# Nanobody substitutions against a Paenibacillaceae tetratricopeptide repeat protein

The surface covered by this nanobody consisted of two neighboring, mostly helical stretches of a tetratricopeptide repeat protein from Paenibacillaceae. The structures were computed, and every statement about binding is a prediction drawn from the modeled interface, not a measurement.

Target sequence: MANDKQKKPLEEVKKLHAKGVDGDKKAAKNANEKLAKLREAEPSDALIEAYYGSSLALLARDAAKPLEKADKAQEGLDALNRAVKLDPGHKEIRLLRANVCVRLPESYFQCSRTAIEDFTFLLDRYKENSSYLSHKQVSEILRQLSTAYQNAGNPAEASAVLQRLAQHKSAKK

Starting nanobody (VHH, 114 residues): DVQLQESGGGLVQAGGSLRLSCAASGSDLSDYASGWWRQAPGKEREFVARILGNRKTILADSVKGRFTISIDSAENTLALQMNRLKPEDTAVYYCFALDDREYWGQGTQVTVSS

The two are predicted to dock like this:
Amino acid sequence: MANDKQKKPLEEVKKLHAKGVDGDKKAAKNANEKLAKLREAEPSDALIEAYYGSSLALLARDAAKPLEKADKAQEGLDALNRAVKLDPGHKEIRLLRANVCVRLPESYFQCSRTAIEDFTFLLDRYKENSSYLSHKQVSEILRQLSTAYQNAGNPAEASAVLQRLAQHKSAKK
Amino acid sequence: DVQLQESGGGLVQAGGSLRLSCAASGSDLSDYASGWWRQAPGKEREFVARILGNRKTILADSVKGRFTISIDSAENTLALQMNRLKPEDTAVYYCFALDDREYWGQGTQVTVSS
């Protein structure tokens, strides 16, 4: 009975968020609603703020009207930016913001440079400590960093990152 | 589809003001995510400003405090008010709209003399 009272509401919402990321629109909406309540209760918690921002980006993905998509995406980006300000060194927060920014339309949002910043931050930490990211995480970050450089109009940098990805895959554990 | 036509460009002295207008036709501009970009000679196109449905505006750092973006739904126009102009603001200014496609105007030249 004591185990049931140790549930972590944020950990439960992370599972809904993950289903939402995979395309489950109902899970994305439920995650956003729960995160709004958690955010209201703990308005200075950086990780809650970041997940709230990420869930708004999922709602933007799922919205039908272009202006509604843009409004929700900007609200999500604003929340992610606040979260990084609150805890700039947080790995999961940097991952959440980078993943949103790399997927947003560059011509409207111009946030590919933010994605590059966050992915570079994570890779620099990995260079200092190889336990910081898994082999699979590094592969995904390098792939997404290449995409961010392409979106930013830097195809030479994108190609260099793809070479790093190929080398990383060859050193697979 | 939306068609975009910019106007209001010209030659102005440093410190002066200009107001650019983007007339939209074919569709209601308020149904699109819209904004302004510019391209200086020999440079890549750069973001200037965008406007959101909740009336929030986002401006590039280089123009914050000097430029204002607004939309007139009745006239179906997007405006860029440019104050305290600098020679660095010299560029062709493009109106931009987005749904699942990108729509660009032809551009209007702004030249700021020192």
């Amino acid at each position: 009975m004591a185990n049931d009272k140790q549930k972590k509401p944020l950990e439960e919402v992370k599972k809904l968020h993950a289903k939402g990321v995979d395309g489950d629109k109902k899970a994305a909406k439920n995650a956003n609603e729960k995160l709004a309540k958690l955010r209201e209760a703990e308005p200075s918690d950086a990780l809650i703020e970041a997940y709230y921002g990420s869930s708004l980006a999922l709602l933007a993905r799922d919205a039908a009207k272009p202006l509604e998509k843009a409004d929700k995406a900007q609200e999500g980006l604003d929340a992610l930016n606040r979260a990084v300000k609150l805890d700039p060194g947080h790995k999961e927060i940097r991952l959440l913001r980078a993943n949103v920014c790399v997927r947003l339309p560059e011509s409207y949002f111009q946030c590919s440079r933010t994605a590059i910043e966050d992915f570079t931050f994570l890779l620099d930490r990995y260079k200092e400590n190889s336990s910081y990211l898994s082999h699979k995480q590094v592969s995904e970050i390098l792939r997404q960093l290449s995409t961010a450089y392409q979106n930013a109009g830097n195809p030479a940098e994108a190609s260099a990152v793809l070479q790093r990805l190929a080398q990383h895959k060859s050193a697979k554990k | 589809d939306v068609q975009l036509q910019e106007s209001g460009g010209g030659l102005v002295q440093a410190g002066g003001s200009l107001r650019l207008s983007c007339a939209a036709s074919g569709s209601d501009l308020s149904d699109y995510a819209s904004g302004w970009w510019r391209q200086a000679p020999g440079k890549e196109r750069e973001f200037v400003a965008r406007i959101l449905g909740n009336r929030k505006t986002i401006l590039a750092d280089s123009v914050k405090g000097r430029f204002t973006i607004s939309i007139d739904s009745a006239e179906n126009t997007l405006a860029l008010q440019m104050n305290r102009l600098k020679p660095e603001d010299t560029a062709v200014y493009y109106c931009f709209a987005l749904d699942d496609r990108e729509y660009w105007g032809q551009g209007t030249q702004v030249t700021v003399s020192s």

Residues are numbered sequentially along each chain, without an antibody numbering scheme.

One target stretch ran from Pro66 to Asp78 and was met mainly by the binder's CDR2. The other ran from Pro105 to Gln110, with Tyr108 surrounded by binder residues Ala33, Arg50, Leu52, Phe96 and Leu98. The binder's framework also took part, with Trp37 against target Ser107 and Gln110, and Phe47 against Gln110.

Each candidate was made from the best design so far, called the parent sequence, and compared with it.

## T57P

The T57P variant was predicted to keep its affinity. Binder position 57, in CDR2, had no stable contact with the target as either threonine or proline.

The surrounding contacts shifted, perhaps because proline constrains the backbone. Binder Leu52 moved from target Gln74 to Leu67 and Ala70, and binder Trp37 reached target Glu106. Meanwhile, binder Arg50 left target Phe109, and binder Ile51 lost its backbone hydrogen bond to target Tyr108. These changes apparently balanced out, and the parent sequence was retained.

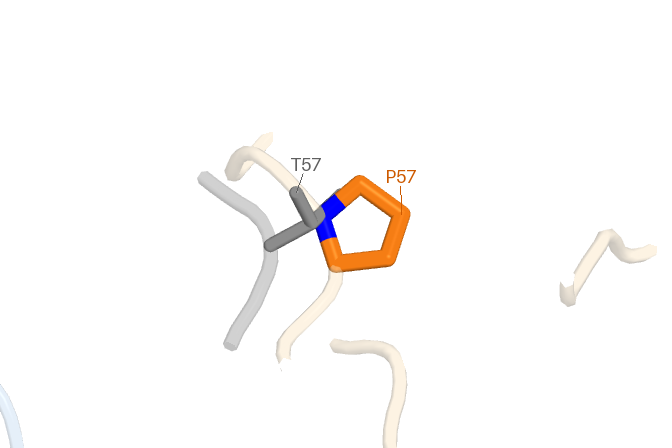
T57P is shown with the old side chain in gray and the new one in orange, with no target residue (blue in the close-ups) near enough to be drawn. The close-ups each come from a single predicted structure, whose polar contacts are dashed; a bond that most other predictions lack is treated as absent in the text.

## Y32R and F96W

With Y32R and F96W introduced, the predicted affinity fell. In the parent sequence, Tyr32 of CDR1 only grazed target Leu67, while Phe96 of CDR3 rested against target Ser107 and Tyr108.

The candidate could not be placed reliably on the target, so its contacts are unknown. A larger ring may have crowded target Tyr108, or arginine may have unsettled CDR1, but the two effects could not be separated. Neither substitution was kept.

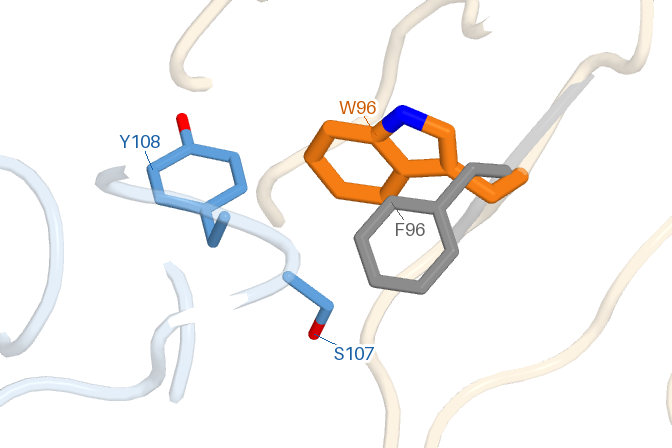
F96W is shown beside target Ser107 and Tyr108, with the candidate laid onto the pose of the parent sequence.

## R50L

Of the parent sequence and the R50L variant, the better predicted binder was the parent, by a wide margin. Arg50, in the binder's CDR2, had hydrogen-bonded to target Gln74, Gln110 and the backbone of Tyr108, while lying against Tyr108 and Phe109. It thus tied the two target stretches together.

Leucine is shorter and its side chain cannot form hydrogen bonds, which probably explains why the candidate had no dependable bound structure. Arg50 stayed.

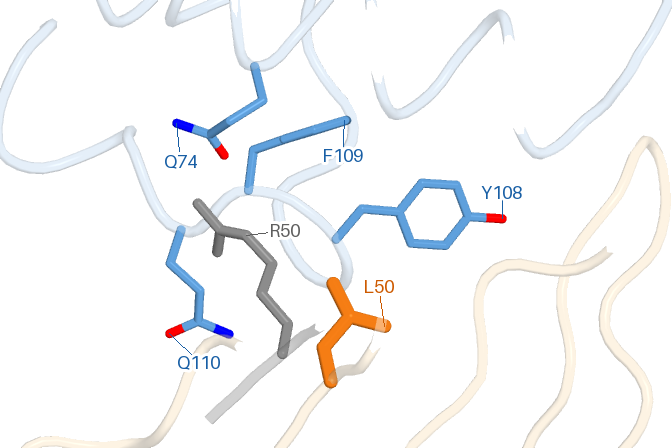
R50L is shown with target Gln74, Tyr108, Phe109 and Gln110.

## L52Y

On substitution L52Y, modeled binding went down sharply. Leu52 of the binder's CDR2 had sat against target Gln74 and Tyr108, and with tyrosine there, no trustworthy binding arrangement emerged. The space between the target stretches seems to suit a compact aliphatic group better than a long, rigid ring with a polar tip. The substitution was dropped.

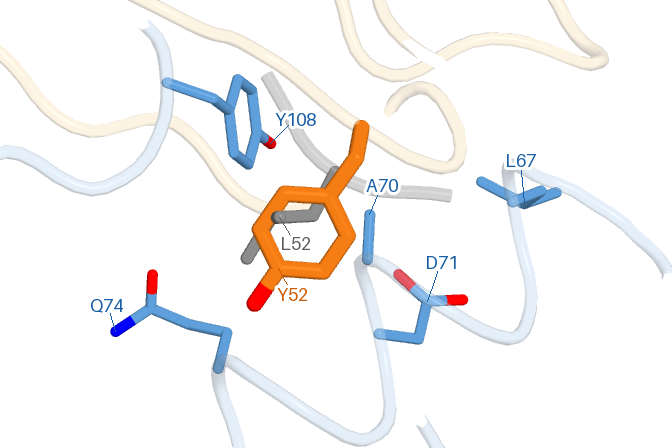
L52Y is shown with target Leu67, Ala70, Asp71, Gln74 and Tyr108.

## S34G

For the S34G variant, the computed verdict was an equivalent binder. Position 34, in CDR1, made only glancing contact with target Tyr108 before and after. Binder Leu52 gained contact with target Ala70, and the backbone of binder Asn54 formed a hydrogen bond to target Asp71. These additions brought no clear benefit, and the parent sequence stood.

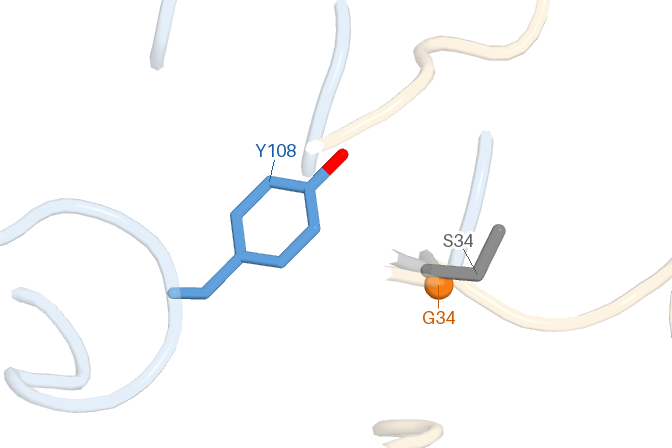
S34G is shown beside target Tyr108.

## S30Y

The predicted effect of S30Y on binding was neutral. Serine and tyrosine at this CDR1 position both just brushed target Leu67, so the ring found little to cover. The salt bridge from binder Lys56 to target Asp78 disappeared without evident cost, suggesting that it contributed little. The substitution was not carried forward.

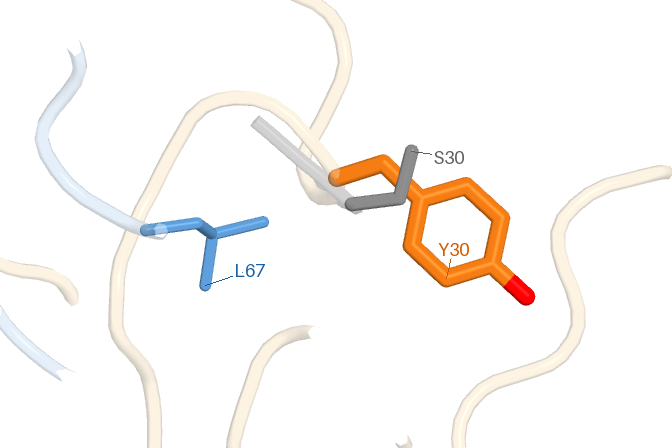
S30Y is shown beside target Leu67.

## S34Y

The S34Y variant gained predicted affinity and became the parent sequence. Like the serine before it, binder Tyr34 had only marginal contact with target Tyr108. The gains lay in CDR2, where Leu52 reached target Ala70, and Asn54 both settled against target Asp71 and made a backbone hydrogen bond to it.

The benefit was therefore probably indirect. S34G had produced the same additions except for the packing of Asn54, which makes that closer fit a possible explanation.

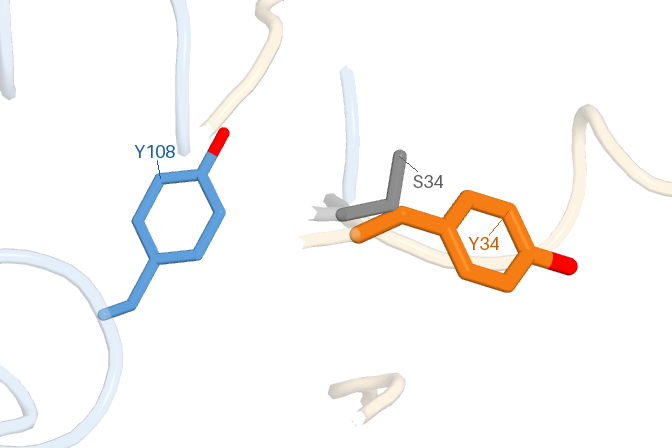
S34Y is shown beside target Tyr108.

## S30D

With S30D introduced, the modeled affinity held steady. Binder Asp30 skimmed target Leu67 as serine had, and no other contact changed. Since both an aromatic and an acidic side chain were tolerated, this position appeared to lie on the rim of the interface. The parent sequence kept Ser30.

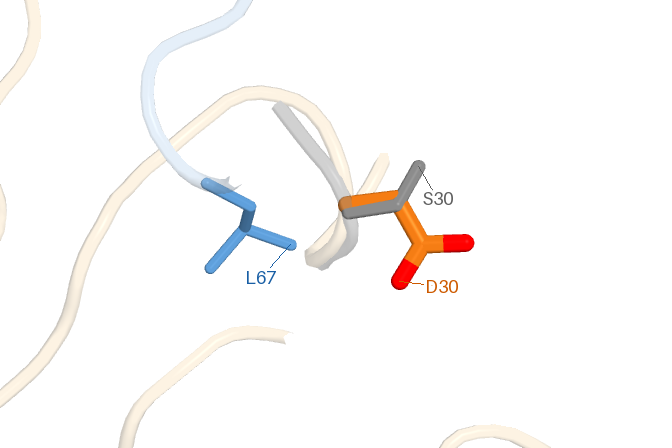
S30D is shown beside target Leu67.

## D31I

Between the parent sequence and the D31I variant, the prediction strongly favored the parent. Binder Asp31 had lightly touched target Pro66, and isoleucine added only an equally faint contact with Leu67. Binder Asn54 also stopped packing against target Asp71.

These small changes do not explain so large a drop. Aspartate may help shape CDR1, or may suit an exposed position better than a hydrophobic residue does. Asp31 was retained.

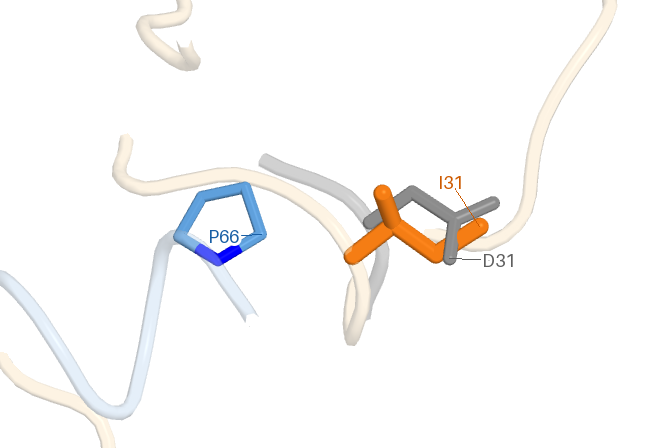
D31I is shown beside target Pro66.

## I51A

Predicted binding went down with I51A. The hydrogen bond from binder position 51 to target Tyr108 survived, as it uses the binder's backbone. Further along CDR2, however, Gly53 and Asn54 lost their backbone hydrogen bonds to target Asp71, and Asn54 no longer lay against it. The isoleucine side chain probably braces the loop so that its backbone can meet the target. The candidate was set aside.

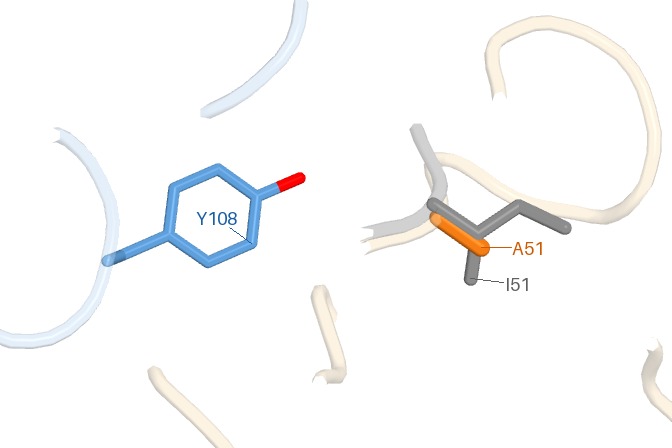
I51A is shown beside target Tyr108.

## E102G

The computed verdict on E102G was an impaired binder. Glu102, in CDR3, had hydrogen-bonded to target Ser107, whereas glycine made no lasting contact. Binder Asn54 also lost its hydrogen bond and packing with target Asp71. A carboxylate is a good partner for a serine hydroxyl, and its removal is the simplest explanation, though added flexibility may have contributed. Glu102 stayed.

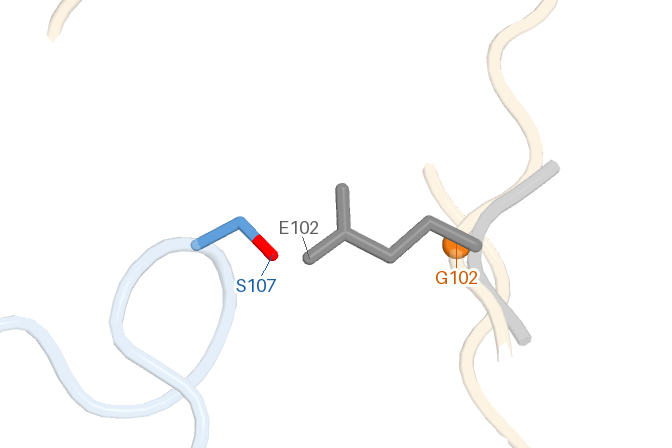
E102G is shown beside target Ser107.

## Y32W and Y34F

The joint effect of Y32W and Y34F was predicted to be highly unfavorable for binding. The new rings remained as peripheral as the old ones, with binder position 32 near target Pro66 and Leu67, and position 34 near target Tyr108. Binder Asp31 gained a backbone-to-backbone hydrogen bond with target Leu67, but binder Asn54 lost its hold on target Asp71.

Extra bulk at 32 or the missing hydroxyl at 34 may have shifted the loops, but neither was tested alone. Both substitutions were discarded.

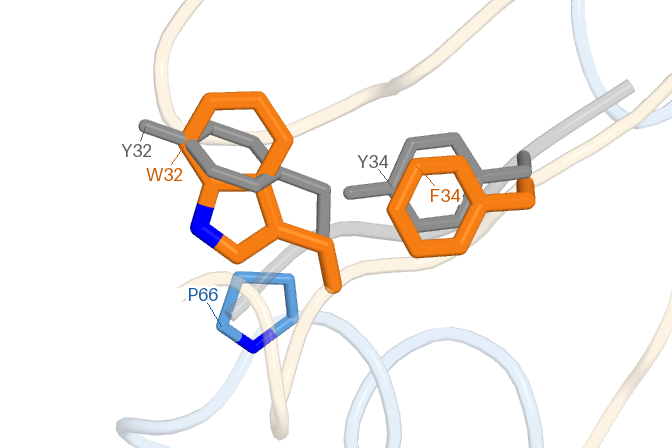
Y32W and Y34F are shown with target Pro66.

## A33M

The A33M variant was predicted to gain affinity. Ala33, in the binder's CDR1, had reached only target Tyr108. Methionine kept that contact and extended to target Pro66 and Ala70, while binder Glu102 added packing against target Ser107.

A long, flexible, nonpolar side chain plausibly filled space that alanine had left open between the target stretches. The parent sequence now carried A33M and S34Y.

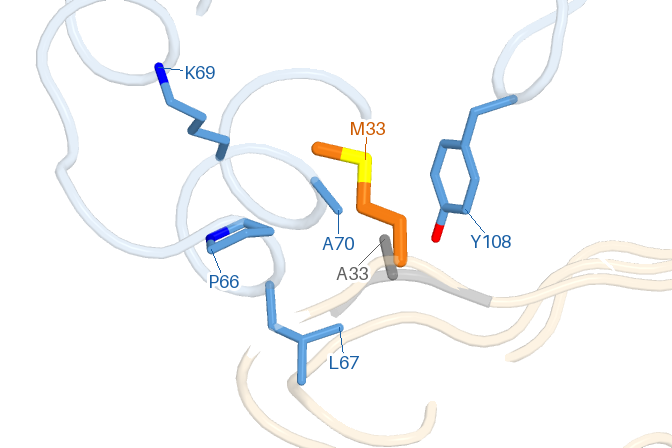
A33M is shown with target Pro66, Leu67, Lys69, Ala70 and Tyr108.

## Y32V

With Y32V introduced, the computed affinity fell. Valine, like tyrosine, only skirted target Pro66 and Leu67, and binder Glu102 lost its packing against target Ser107. The contacts explain little here. Every candidate that replaced Tyr32 fared worse, which would fit a role in supporting CDR1, although only this one isolated the position. The parent sequence was unchanged.

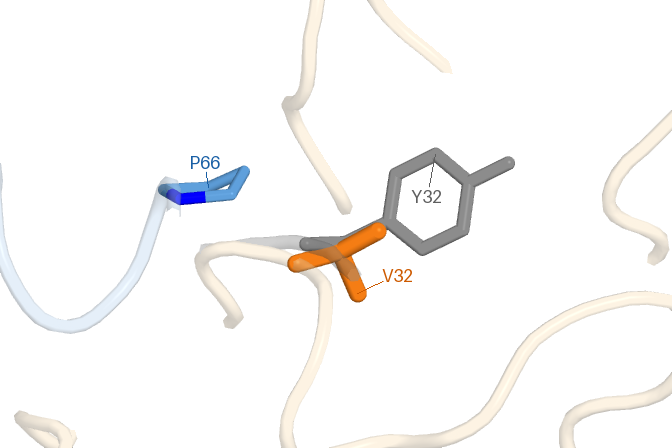
Y32V is shown beside target Pro66.

## Y34S and K56N

Of the parent sequence and the variant with Y34S and K56N, the better predicted binder was the variant, and both substitutions were kept. The restored Ser34 still only grazed target Tyr108. Binder Lys56 had no stable target contact by this stage, and neither did Asn56. Binder Leu98 lost its packing against target Tyr108, as did binder Glu102 against target Ser107.

The contacts do not account for the gain, and neither substitution can be credited alone. Tyr34 was evidently dispensable in this background, since binder Asn54 still engaged target Asp71.

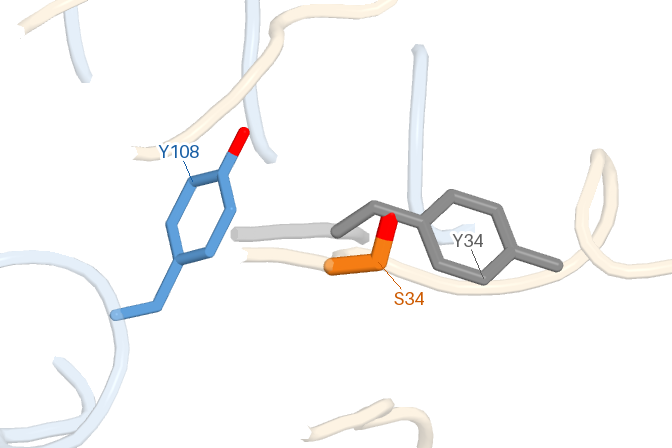
Y34S is shown beside target Tyr108.

## The final design: A33M and K56N

That last candidate was the best overall. It differed from the start only by A33M and K56N, had a confidently modeled interface, and was predicted to bind far better.

Final sequence: DVQLQESGGGLVQAGGSLRLSCAASGSDLSDYMSGWWRQAPGKEREFVARILGNRNTILADSVKGRFTISIDSAENTLALQMNRLKPEDTAVYYCFALDDREYWGQGTQVTVSS

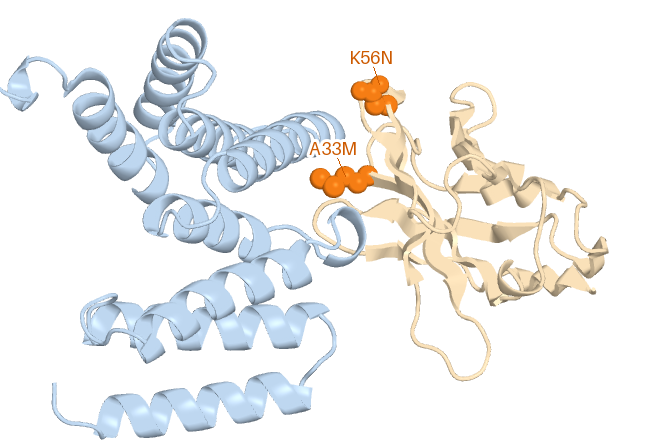
The whole final complex is shown with the target in pale blue, the binder in pale orange, and the A33M and K56N side chains as orange spheres.

## What the predictions favored against this target

The predictions favored a binder that enclosed target Tyr108 and bridged to the helix bearing Ala70, Asp71 and Gln74. This called for a long hydrogen-bond donor at binder position 50 (arginine), a compact aliphatic residue at 52 (leucine), and a flexible hydrophobic one at 33 (methionine). Isoleucine at 51 appeared to hold the backbone of Gly53 and Asn54 against target Asp71.

Target Ser107 was served by a hydrogen-bond acceptor at binder position 102 (glutamate) and by the rings of Phe96 and Trp37. Binder Trp37, Phe47, Ile58 and Leu98 all contributed contacts but were never varied.

Binder positions 30, 34, 56 and 57 allowed some variation. The predictions argued against losing the polar reach of Arg50, placing a bulky ring at 52, or trimming Ile51 or Glu102. They also disfavored the replacements tried for Asp31 and Tyr32, even though those residues scarcely met the target.